# Designing a minibinder against an HNH domain-containing protein

A tryptophan on a helix rich in charged residues marks the binding site on the target, an HNH domain-containing protein from Eubacteriales. The binder is a 72-residue miniprotein. All structures and outcomes described here are predictions from a structural model, plausible but untested by experiment.

Target sequence: MARSIMQVGRYCYICKKEYNLYTTTNLEEHHVFGGPLRSLSEHYGLKVYLCHRHHNEPPTGVHFDATARWRLERDAKRAFDQRHGAGMLDKLIKKVQEDKADAV

Starting binder sequence: MSKEKREQIIKRSLELLKDLDNDDKMDEFFAIVKELAKSKSGREVIRELIRILRKMDDKYQPIIRALRFALQ

In silico complex, binder last:
């Protein structure tokens, strides 16, 4: 399994990023791009640790908060493109989605 | 909601999306989306925003994904 390229260490990404809090308990791994893109997220380490509050608990969990989800996708794109070149994540996502549509 | 209100919300949303790097504007945009998602008529506005944004620059694709997520 690939390591995350978005963080070093086991802590809630959102607690640290948004609130400067270092939460290390009750962590769940979250793949930033899910569903048909989950394997892309795993392969390229586009994943973070989140506490229960920010992973799966209303109203702030990423499964309930579009702002939080958008910010994670933005951060993942930034991390990916820094390693692989500007615009490269968007291009890869488009190709993966086109390939899956053709494979129906 | 009224036609005038719907058009006003769409216009404001597109104005906020002109600067995707502005955190305050993005926070306001997603607050609007959160309120819209609570009703059938608001969810139709979200679908209209998606239709509009699909015809624009590819830089709005992450916004489209977030809007589709808000409809779930």
């Amino acid at each position: 399994m690939a390591r995350s390229i978005m963080q070093v260490g086991r802590y809630c990404y959102i607690c640290k990023k948004e609130y400067n809090l270092y939460t290390t308990t009750n962590l769940e791994e979250h793949h930033v791009f899910g569903g048909p893109l989950r394997s892309l997220s795993e392969h390229y380490g586009l994943k973070v640790y989140l506490c229960h509050r920010h992973h799966n608990e209303p109203p702030t969990g990423v499964h309930f908060d579009a702002t939080a989800r958008w910010r994670l996708e933005r951060d993942a794109k930034r991390a990916f493109d820094q390693r692989h070149g500007a615009g490269m994540l968007d291009k890869l996502i488009k190709k993966v989605q086109e390939d899956k549509a053709d494979a129906v | 909601m009224s036609k005038e209100k719907r058009e006003q919300i769409i216009k404001r949303s597109l104005e906020l999306l002109k600067d995707l790097d502005n955190d305050d504007k993005m926070d306001e945009f997603f607050a609007i989306v959160k309120e819209l998602a609570k009703s059938k008529s608001g969810r139709e506005v979200i679908r209209e925003l998606i239709r509009i944004l699909r015809k624009m620059d590819d830089k709005y694709q992450p916004i489209i994904r977030a809007l589709r997520f808000a409809l779930q």

The tryptophan, target Trp70, initially meets binder Met26 and Phe30 from helix 2 and Ile63 from helix 4. Binder Asp23, Asp27 and Arg65 form salt bridges with target Arg74, Arg71 and Glu73, respectively. Each round changes the running best binder, beginning with this design.

## 1. Positions 63, 65 and 69

When isoleucine 63 to lysine, arginine 65 to glutamate and phenylalanine 69 to tryptophan are introduced into helix 4, predicted binding is greatly weakened. Beforehand, binder Ile63 rests on target Trp70, Arg65 pairs with target Glu73, and Phe69 lies against target His63, Ala66 and Arg69. The variant cannot be placed reliably. Burying a lysine and setting glutamate against glutamate could both contribute, and the starting design is kept.

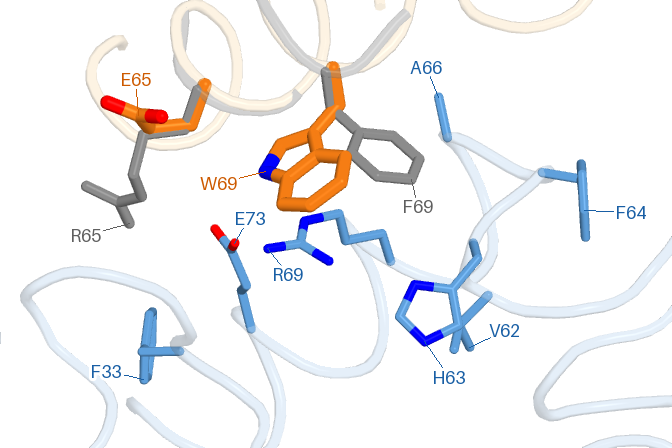
Binder phenylalanine 69 to tryptophan and arginine 65 to glutamate, overlaid on the earlier pose near target His63, Ala66, Arg69 and Glu73, with old side chains gray, new ones orange and target residues blue. In every panel, a dashed line is a polar contact in that particular model; the description keeps to bonds found in a majority of the models.

## 2. Position 63

Following isoleucine 63 to tryptophan, the modelled complex shows impaired binding. The isoleucine sits against target Trp70, whereas the variant has no dependable pose. The space probably suits a compact hydrophobic side chain better than a bulky indole. The change is dropped.

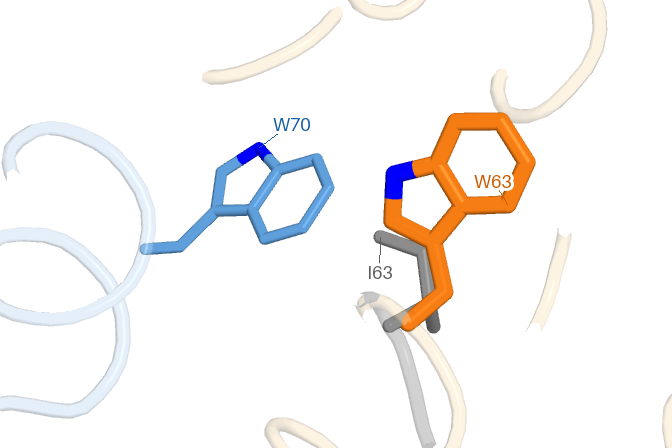
Binder isoleucine 63 to tryptophan beside target Trp70.

## 3. Positions 24, 30 and 70

With aspartate 24 to glutamate, phenylalanine 30 to lysine and alanine 70 to isoleucine, predicted affinity falls sharply. Originally, binder Asp24 makes no lasting contact, Ala70 grazes target Ala66, and Phe30 covers target Ala66, Thr67 and Trp70. The variant's placement is uncertain. Replacing that ring with a charge is the likeliest cause, though it is not isolated. The starting design stays.

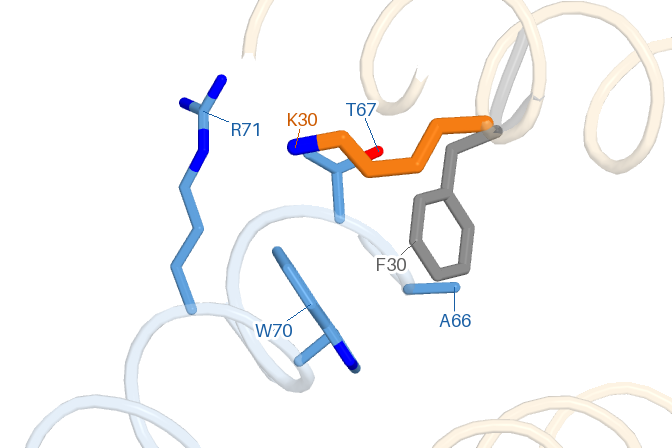
Binder phenylalanine 30 to lysine, overlaid on the earlier pose near target Ala66, Thr67, Trp70 and Arg71.

## 4. Positions 20, 66 and 69

When leucine 20 to glutamine, alanine 66 to phenylalanine and phenylalanine 69 to arginine are introduced, predicted binding is improved. Binder loop residue 20, which only brushes target Trp70 as leucine, gains a backbone hydrogen bond with target Arg74, and neighbouring Asp21 gains a salt bridge to target Arg78. On helix 4, Phe66 lies against target Ala66, Thr67 and Trp70, a surface alanine scarcely reaches. Binder Arg69 gives up the old ring's contacts with target His63 and Ala66 but pairs with target Glu73, despite lying against the like-charged target Arg69.

Fuller packing and new polar contacts may share the credit. All three changes are carried forward.

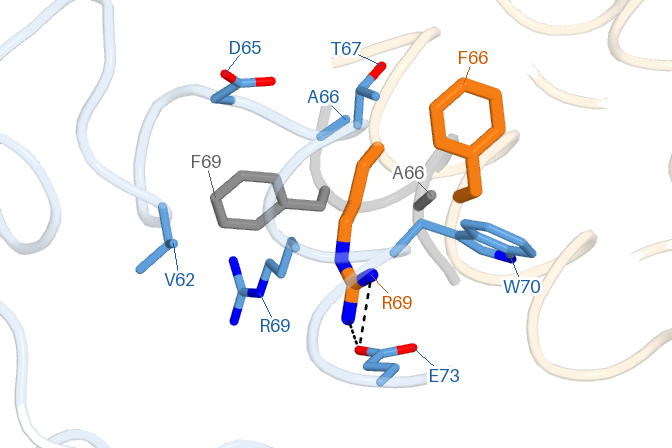
Binder phenylalanine 69 to arginine and alanine 66 to phenylalanine, with target Ala66, Thr67, Arg69, Trp70 and Glu73.

## 5. Positions 20, 30 and 69

Following glutamine 20 to glutamate, phenylalanine 30 to leucine and arginine 69 to leucine, the modelled complex shows severely impaired binding. No reliable pose emerges. Leucine 69 cannot keep the salt bridge to target Glu73, leucine 30 offers less surface to target Thr67 and Trp70, and glutamate 20 may disturb the loop's bond with target Arg74. Any of these could matter, and none is kept.

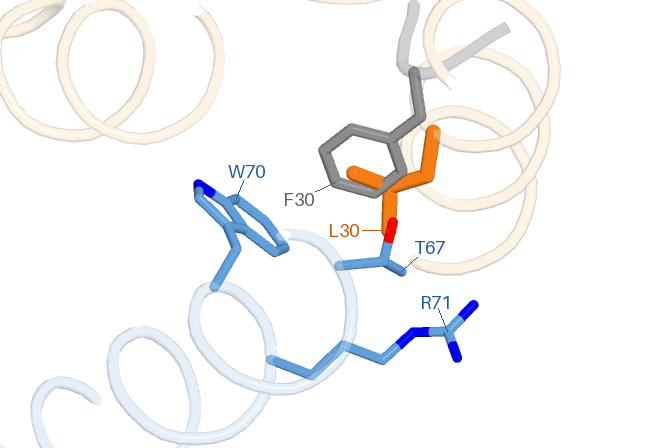
Binder phenylalanine 30 to leucine, with target Thr67, Trp70 and Arg71.

## 6. Position 4

With glutamate 4 to lysine, predicted affinity stays about where it was. Neither side chain on helix 1 engages the target steadily, which probably explains why reversing the charge is tolerated. The running best retains glutamate.

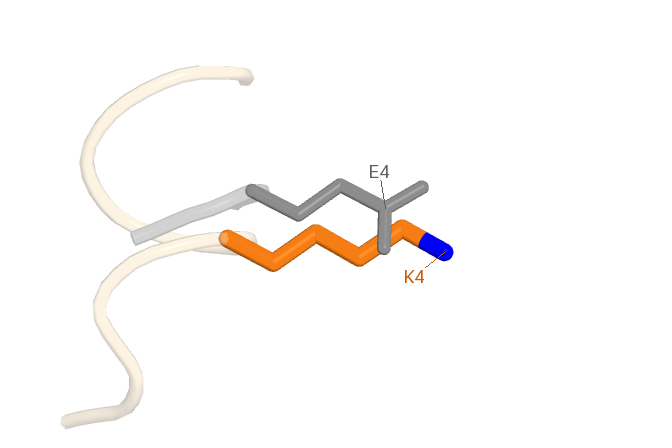
Binder glutamate 4 to lysine, with no target residue near enough to draw.

## 7. Positions 23, 58 and 66

When aspartate 23 to glutamine, aspartate 58 to glutamine and phenylalanine 66 to leucine are introduced, predicted binding is greatly weakened. In the running best, Asp23 pairs with target Arg74, loop residue Asp58 pairs with target Lys94, and Phe66 covers the patch around target Trp70. The variant lacks a trustworthy pose, plausibly because it sheds both charge pairing and aromatic surface. It is discarded.

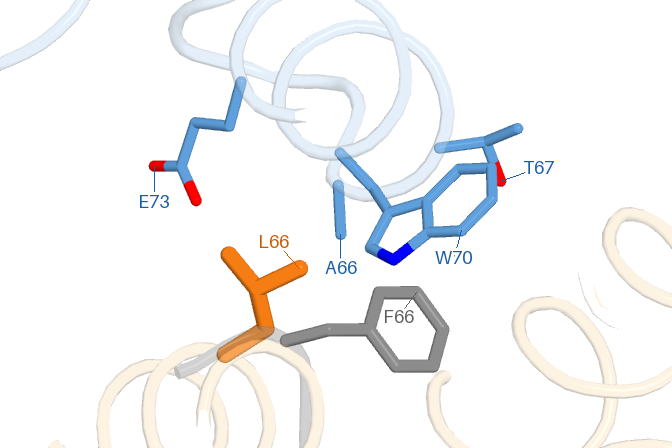
Binder phenylalanine 66 to leucine, with target Ala66, Thr67, Trp70 and Glu73.

## 8. Positions 21, 23 and 66

Following aspartate 21 to serine, aspartate 23 to glutamine and phenylalanine 66 to tyrosine, the modelled complex shows impaired binding. Binder Tyr66 keeps the phenylalanine's partners, and Arg65 gains packing against target Glu73. However, Ser21 loses the salt bridge to target Arg78, Gln23 replaces the bridge to target Arg74 with a hydrogen bond, and Gln20 loses its backbone bond. Weaker attraction to the target arginines is a reasonable explanation. The running best stands.

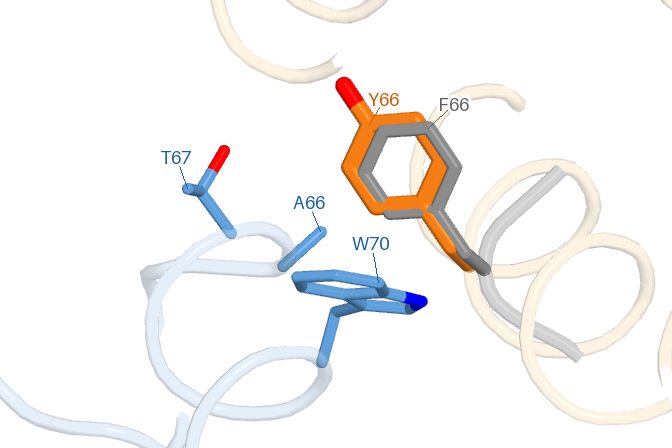
Binder phenylalanine 66 to tyrosine, with target Ala66, Thr67 and Trp70.

## 9. Positions 20, 30 and 62

With glutamine 20 to histidine, phenylalanine 30 to leucine and proline 62 to asparagine, predicted affinity falls. Binder His20 loses the backbone bond with target Arg74, and target Arg78 switches from binder Asp21 to Asp23. Leu30 still meets target Thr67 and Trp70, while Asn62 settles against that tryptophan, which proline only skims. The altered loop contacts or the smaller residue 30 may be responsible. Nothing is carried forward.

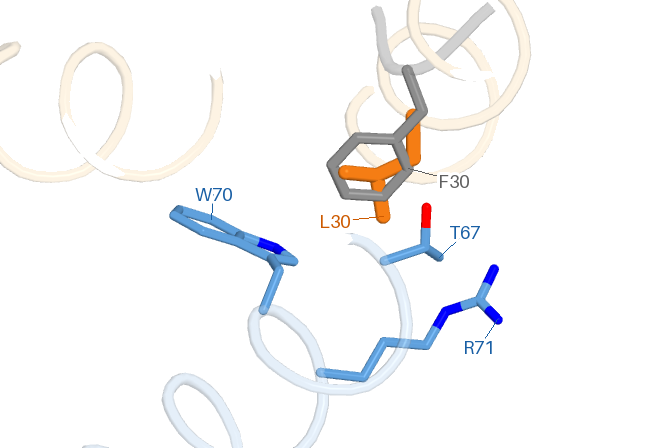
Binder phenylalanine 30 to leucine beside target Thr67, Trp70 and Arg71.

## 10. Positions 51, 54 and 62

When arginine 51 to lysine, arginine 54 to lysine and proline 62 to leucine are introduced, predicted binding is greatly improved. On helix 3, neither arginine holds a steady contact, and of the lysines only Lys54 grazes target Lys94. On helix 4, where proline hardly reaches target Trp70 and Asp90, Leu62 nestles against target Phe33, Glu73 and Lys77. Adjacent Gln61 gains packing against target Asp90 and Lys94.

Leucine probably contributes most, by covering an aromatic ring and the hydrocarbon portions of charged side chains, although it is not tested alone. All three changes enter the running best.

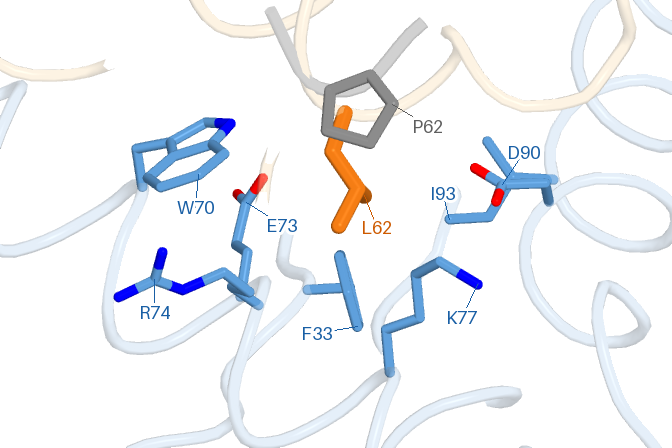
Binder proline 62 to leucine, with target Phe33, Trp70, Glu73, Lys77 and Asp90.

## 11. Position 35

Following glutamate 35 to alanine, the modelled complex shows essentially unchanged binding. This helix 2 position has no persistent target contact in either form, so its charge seems dispensable for binding. The change is not adopted.

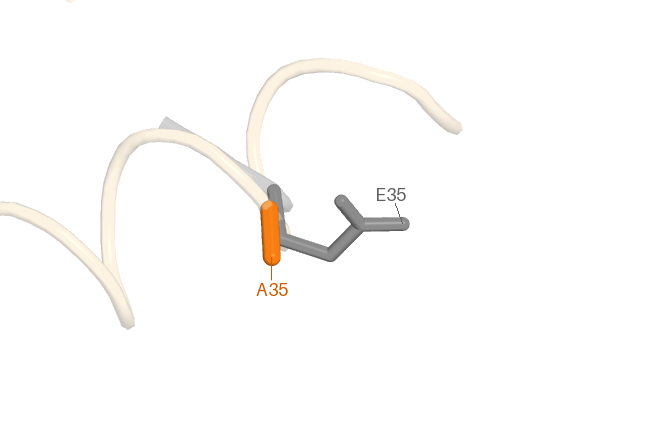
Binder glutamate 35 to alanine, with no target residue near enough to draw.

## 12. Positions 21, 54 and 69

With aspartate 21 to tyrosine, lysine 54 to glutamate and arginine 69 to glutamate, predicted affinity falls. Binder Tyr21 trades the salt bridge with target Arg78 for packing against target Arg74, and Glu54 loses the faint contact with target Lys94. Binder Glu69 pairs with target Arg69 instead of Glu73, while Leu62 gains a backbone hydrogen bond with target Trp70. Relieving the like-charge contact apparently does not offset the lost bridges. The running best is retained.

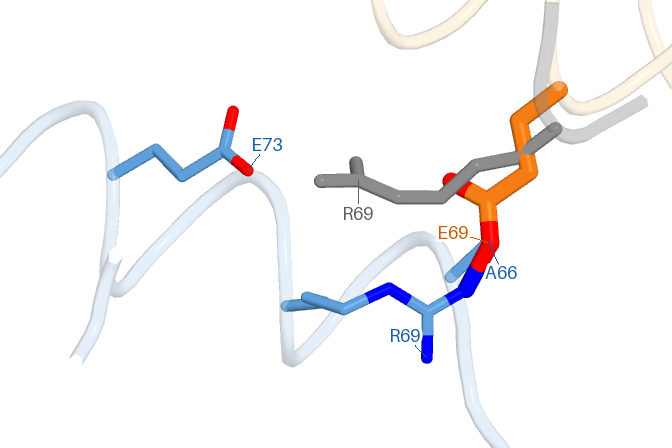
Binder arginine 69 to glutamate, with target Ala66, Arg69 and Glu73.

## 13. Position 70

When alanine 70 to methionine is introduced into helix 4, predicted binding is improved. Alanine makes no steady contact, whereas the longer methionine just reaches target Ala66. It may extend the hydrophobic edge of the interface, but so light a touch does not fully explain the gain. Met70 is carried forward.

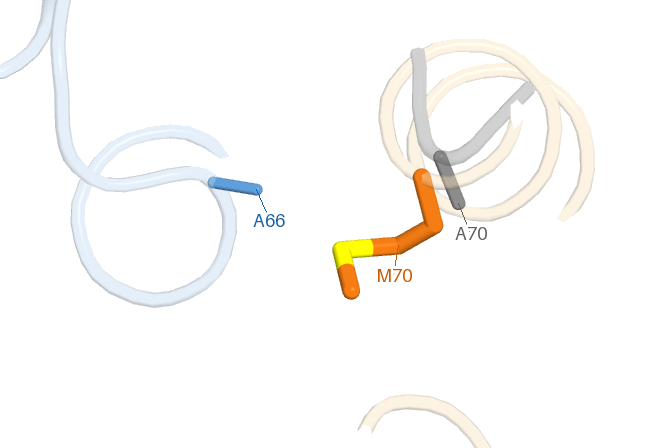
Binder alanine 70 to methionine beside target Ala66.

## 14. Positions 21, 26 and 58

Following aspartate 21 to threonine, methionine 26 to tyrosine and aspartate 58 to tryptophan, the modelled complex shows severely impaired binding. Binder Tyr26 stays against target Trp70, and Trp58 spreads over target Gly87, Asp90, Lys91 and Lys94. The replaced aspartates' bridges to target Arg78 and Lys94 disappear, as do the Asp27 bridge to target Arg71 and the Gln20 contacts with target Trp70 and Arg74. Added aromatic surface appears a poor substitute for this largely polar network. The variant is set aside.

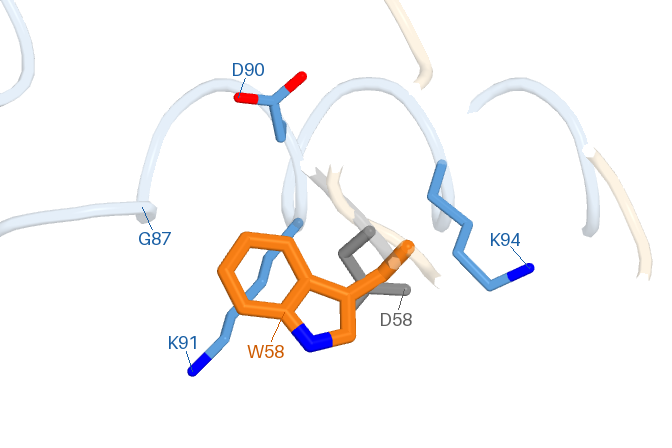
Binder aspartate 58 to tryptophan, with target Gly87, Asp90, Lys91 and Lys94.

## 15. Positions 21, 62 and 65

With aspartate 21 to asparagine, leucine 62 to isoleucine and arginine 65 to tyrosine, predicted affinity falls steeply. Binder Ile62 keeps target Phe33 and Lys77 but leaves Glu73 for Leu89, Asp90 and Ile93, and binder Asp58 and Gln61 gain contacts nearby. Tyr65 meets target Phe33, Leu37 and Glu73 and hydrogen-bonds to the target Gly34 backbone.

Meanwhile, target Glu73 loses its salt bridges to binder positions 65 and 69, Asn21 retains only a hydrogen bond to target Arg78, and Gln20 releases target Trp70 and Arg74. These losses seem to outweigh the new packing, and the changes are dropped.

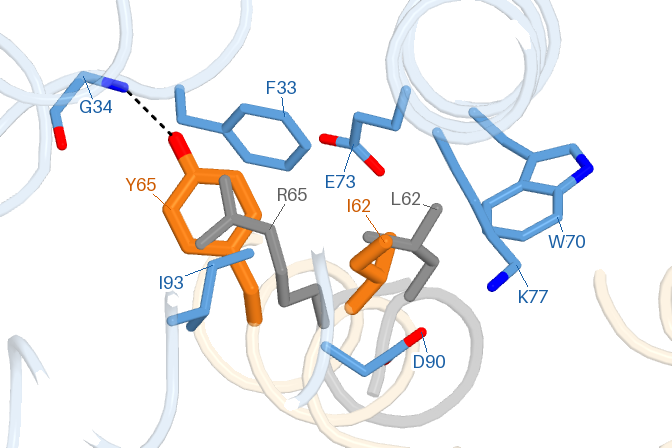
Binder leucine 62 to isoleucine and arginine 65 to tyrosine, with target Phe33, Gly34, Glu73, Lys77, Asp90 and Ile93.

## 16. Position 30

When phenylalanine 30 to leucine is introduced alone, predicted binding is greatly weakened. Leucine keeps target Trp70 but loses Thr67, and binder Gln20 disengages from target Trp70 and Arg74. New contacts from binder Asp23, Asp58 and Gln61 do not compensate. The broad ring probably helps seat the binder, and its absence may also contribute in rounds 3, 5 and 9. Phe30 stays.

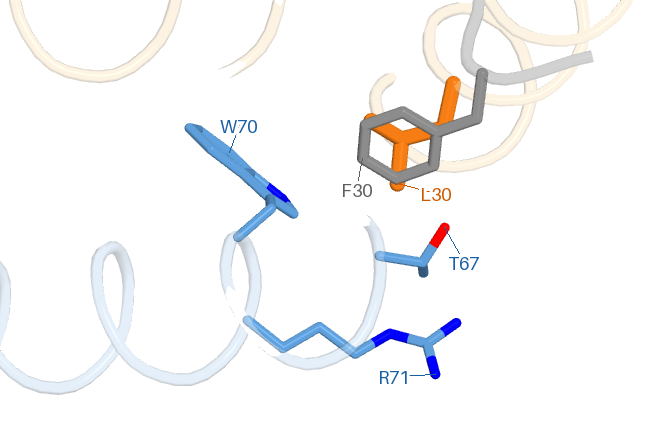
Binder phenylalanine 30 to leucine near target Thr67, Trp70 and Arg71.

## 17. Position 62

Following leucine 62 to tryptophan, the modelled complex shows severely impaired binding. Tryptophan keeps leucine's partners and adds target Asp90 and Ile93, hydrogen-bonding to the aspartate, while binder Arg69 and Met70 close onto target Ala66. Yet Gln20 loses its bond with target Arg74, Gln61 leaves target Asp90, and Arg65 leaves target Phe33. The large ring may gain its contacts by displacing others. Leu62 is retained.

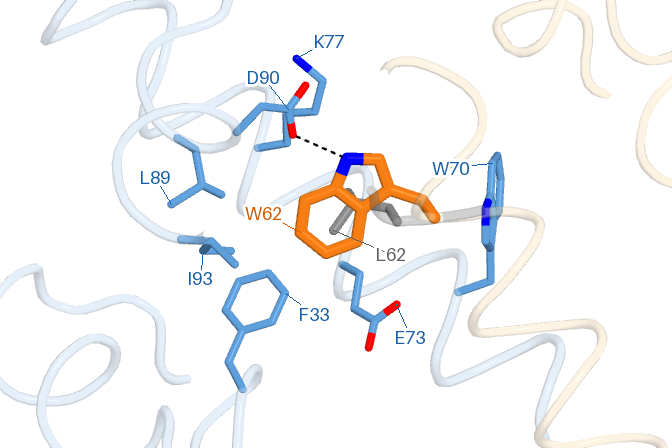
Binder leucine 62 to tryptophan, with target Phe33, Glu73, Lys77, Asp90 and Ile93.

## The best design

The overall best combines the changes from rounds 4, 10 and 13. It has a confidently modelled interface and is predicted to bind far better than the starting design.

Final binder sequence: MSKEKREQIIKRSLELLKDQDNDDKMDEFFAIVKELAKSKSGREVIRELIKILKKMDDKYQLIIRFLRRMLQ

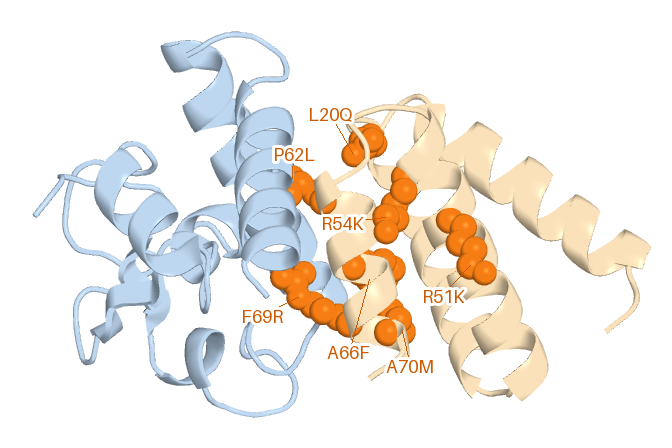
The whole final complex, with the target pale blue, the binder pale orange and side chains that differ from the start as orange spheres.

## What the target wants from a binder

The predictions favor a hydrophobic collar around target Trp70, built from binder Met26, Phe30, Ile63 and Phe66, with a medium-sized leucine at position 62 against target Phe33, Glu73 and Lys77. Single changes support phenylalanine over leucine at 30, leucine over tryptophan at 62, isoleucine over tryptophan at 63 and methionine over alanine at 70.

Around this core, they favor complementary charges, although that evidence comes from combined changes. Binder aspartates 21, 23, 27 and 58 face target Arg78, Arg74, Arg71 and Lys94, respectively, and binder arginines 65 and 69 face target Glu73. Binder Gln20 adds a backbone hydrogen bond with target Arg74, whose loss repeatedly accompanies weaker predicted binding.

The predictions disfavor placing charge in the collar, shrinking the ring at 30, crowding 62 or 63, and trading salt bridges for extra packing.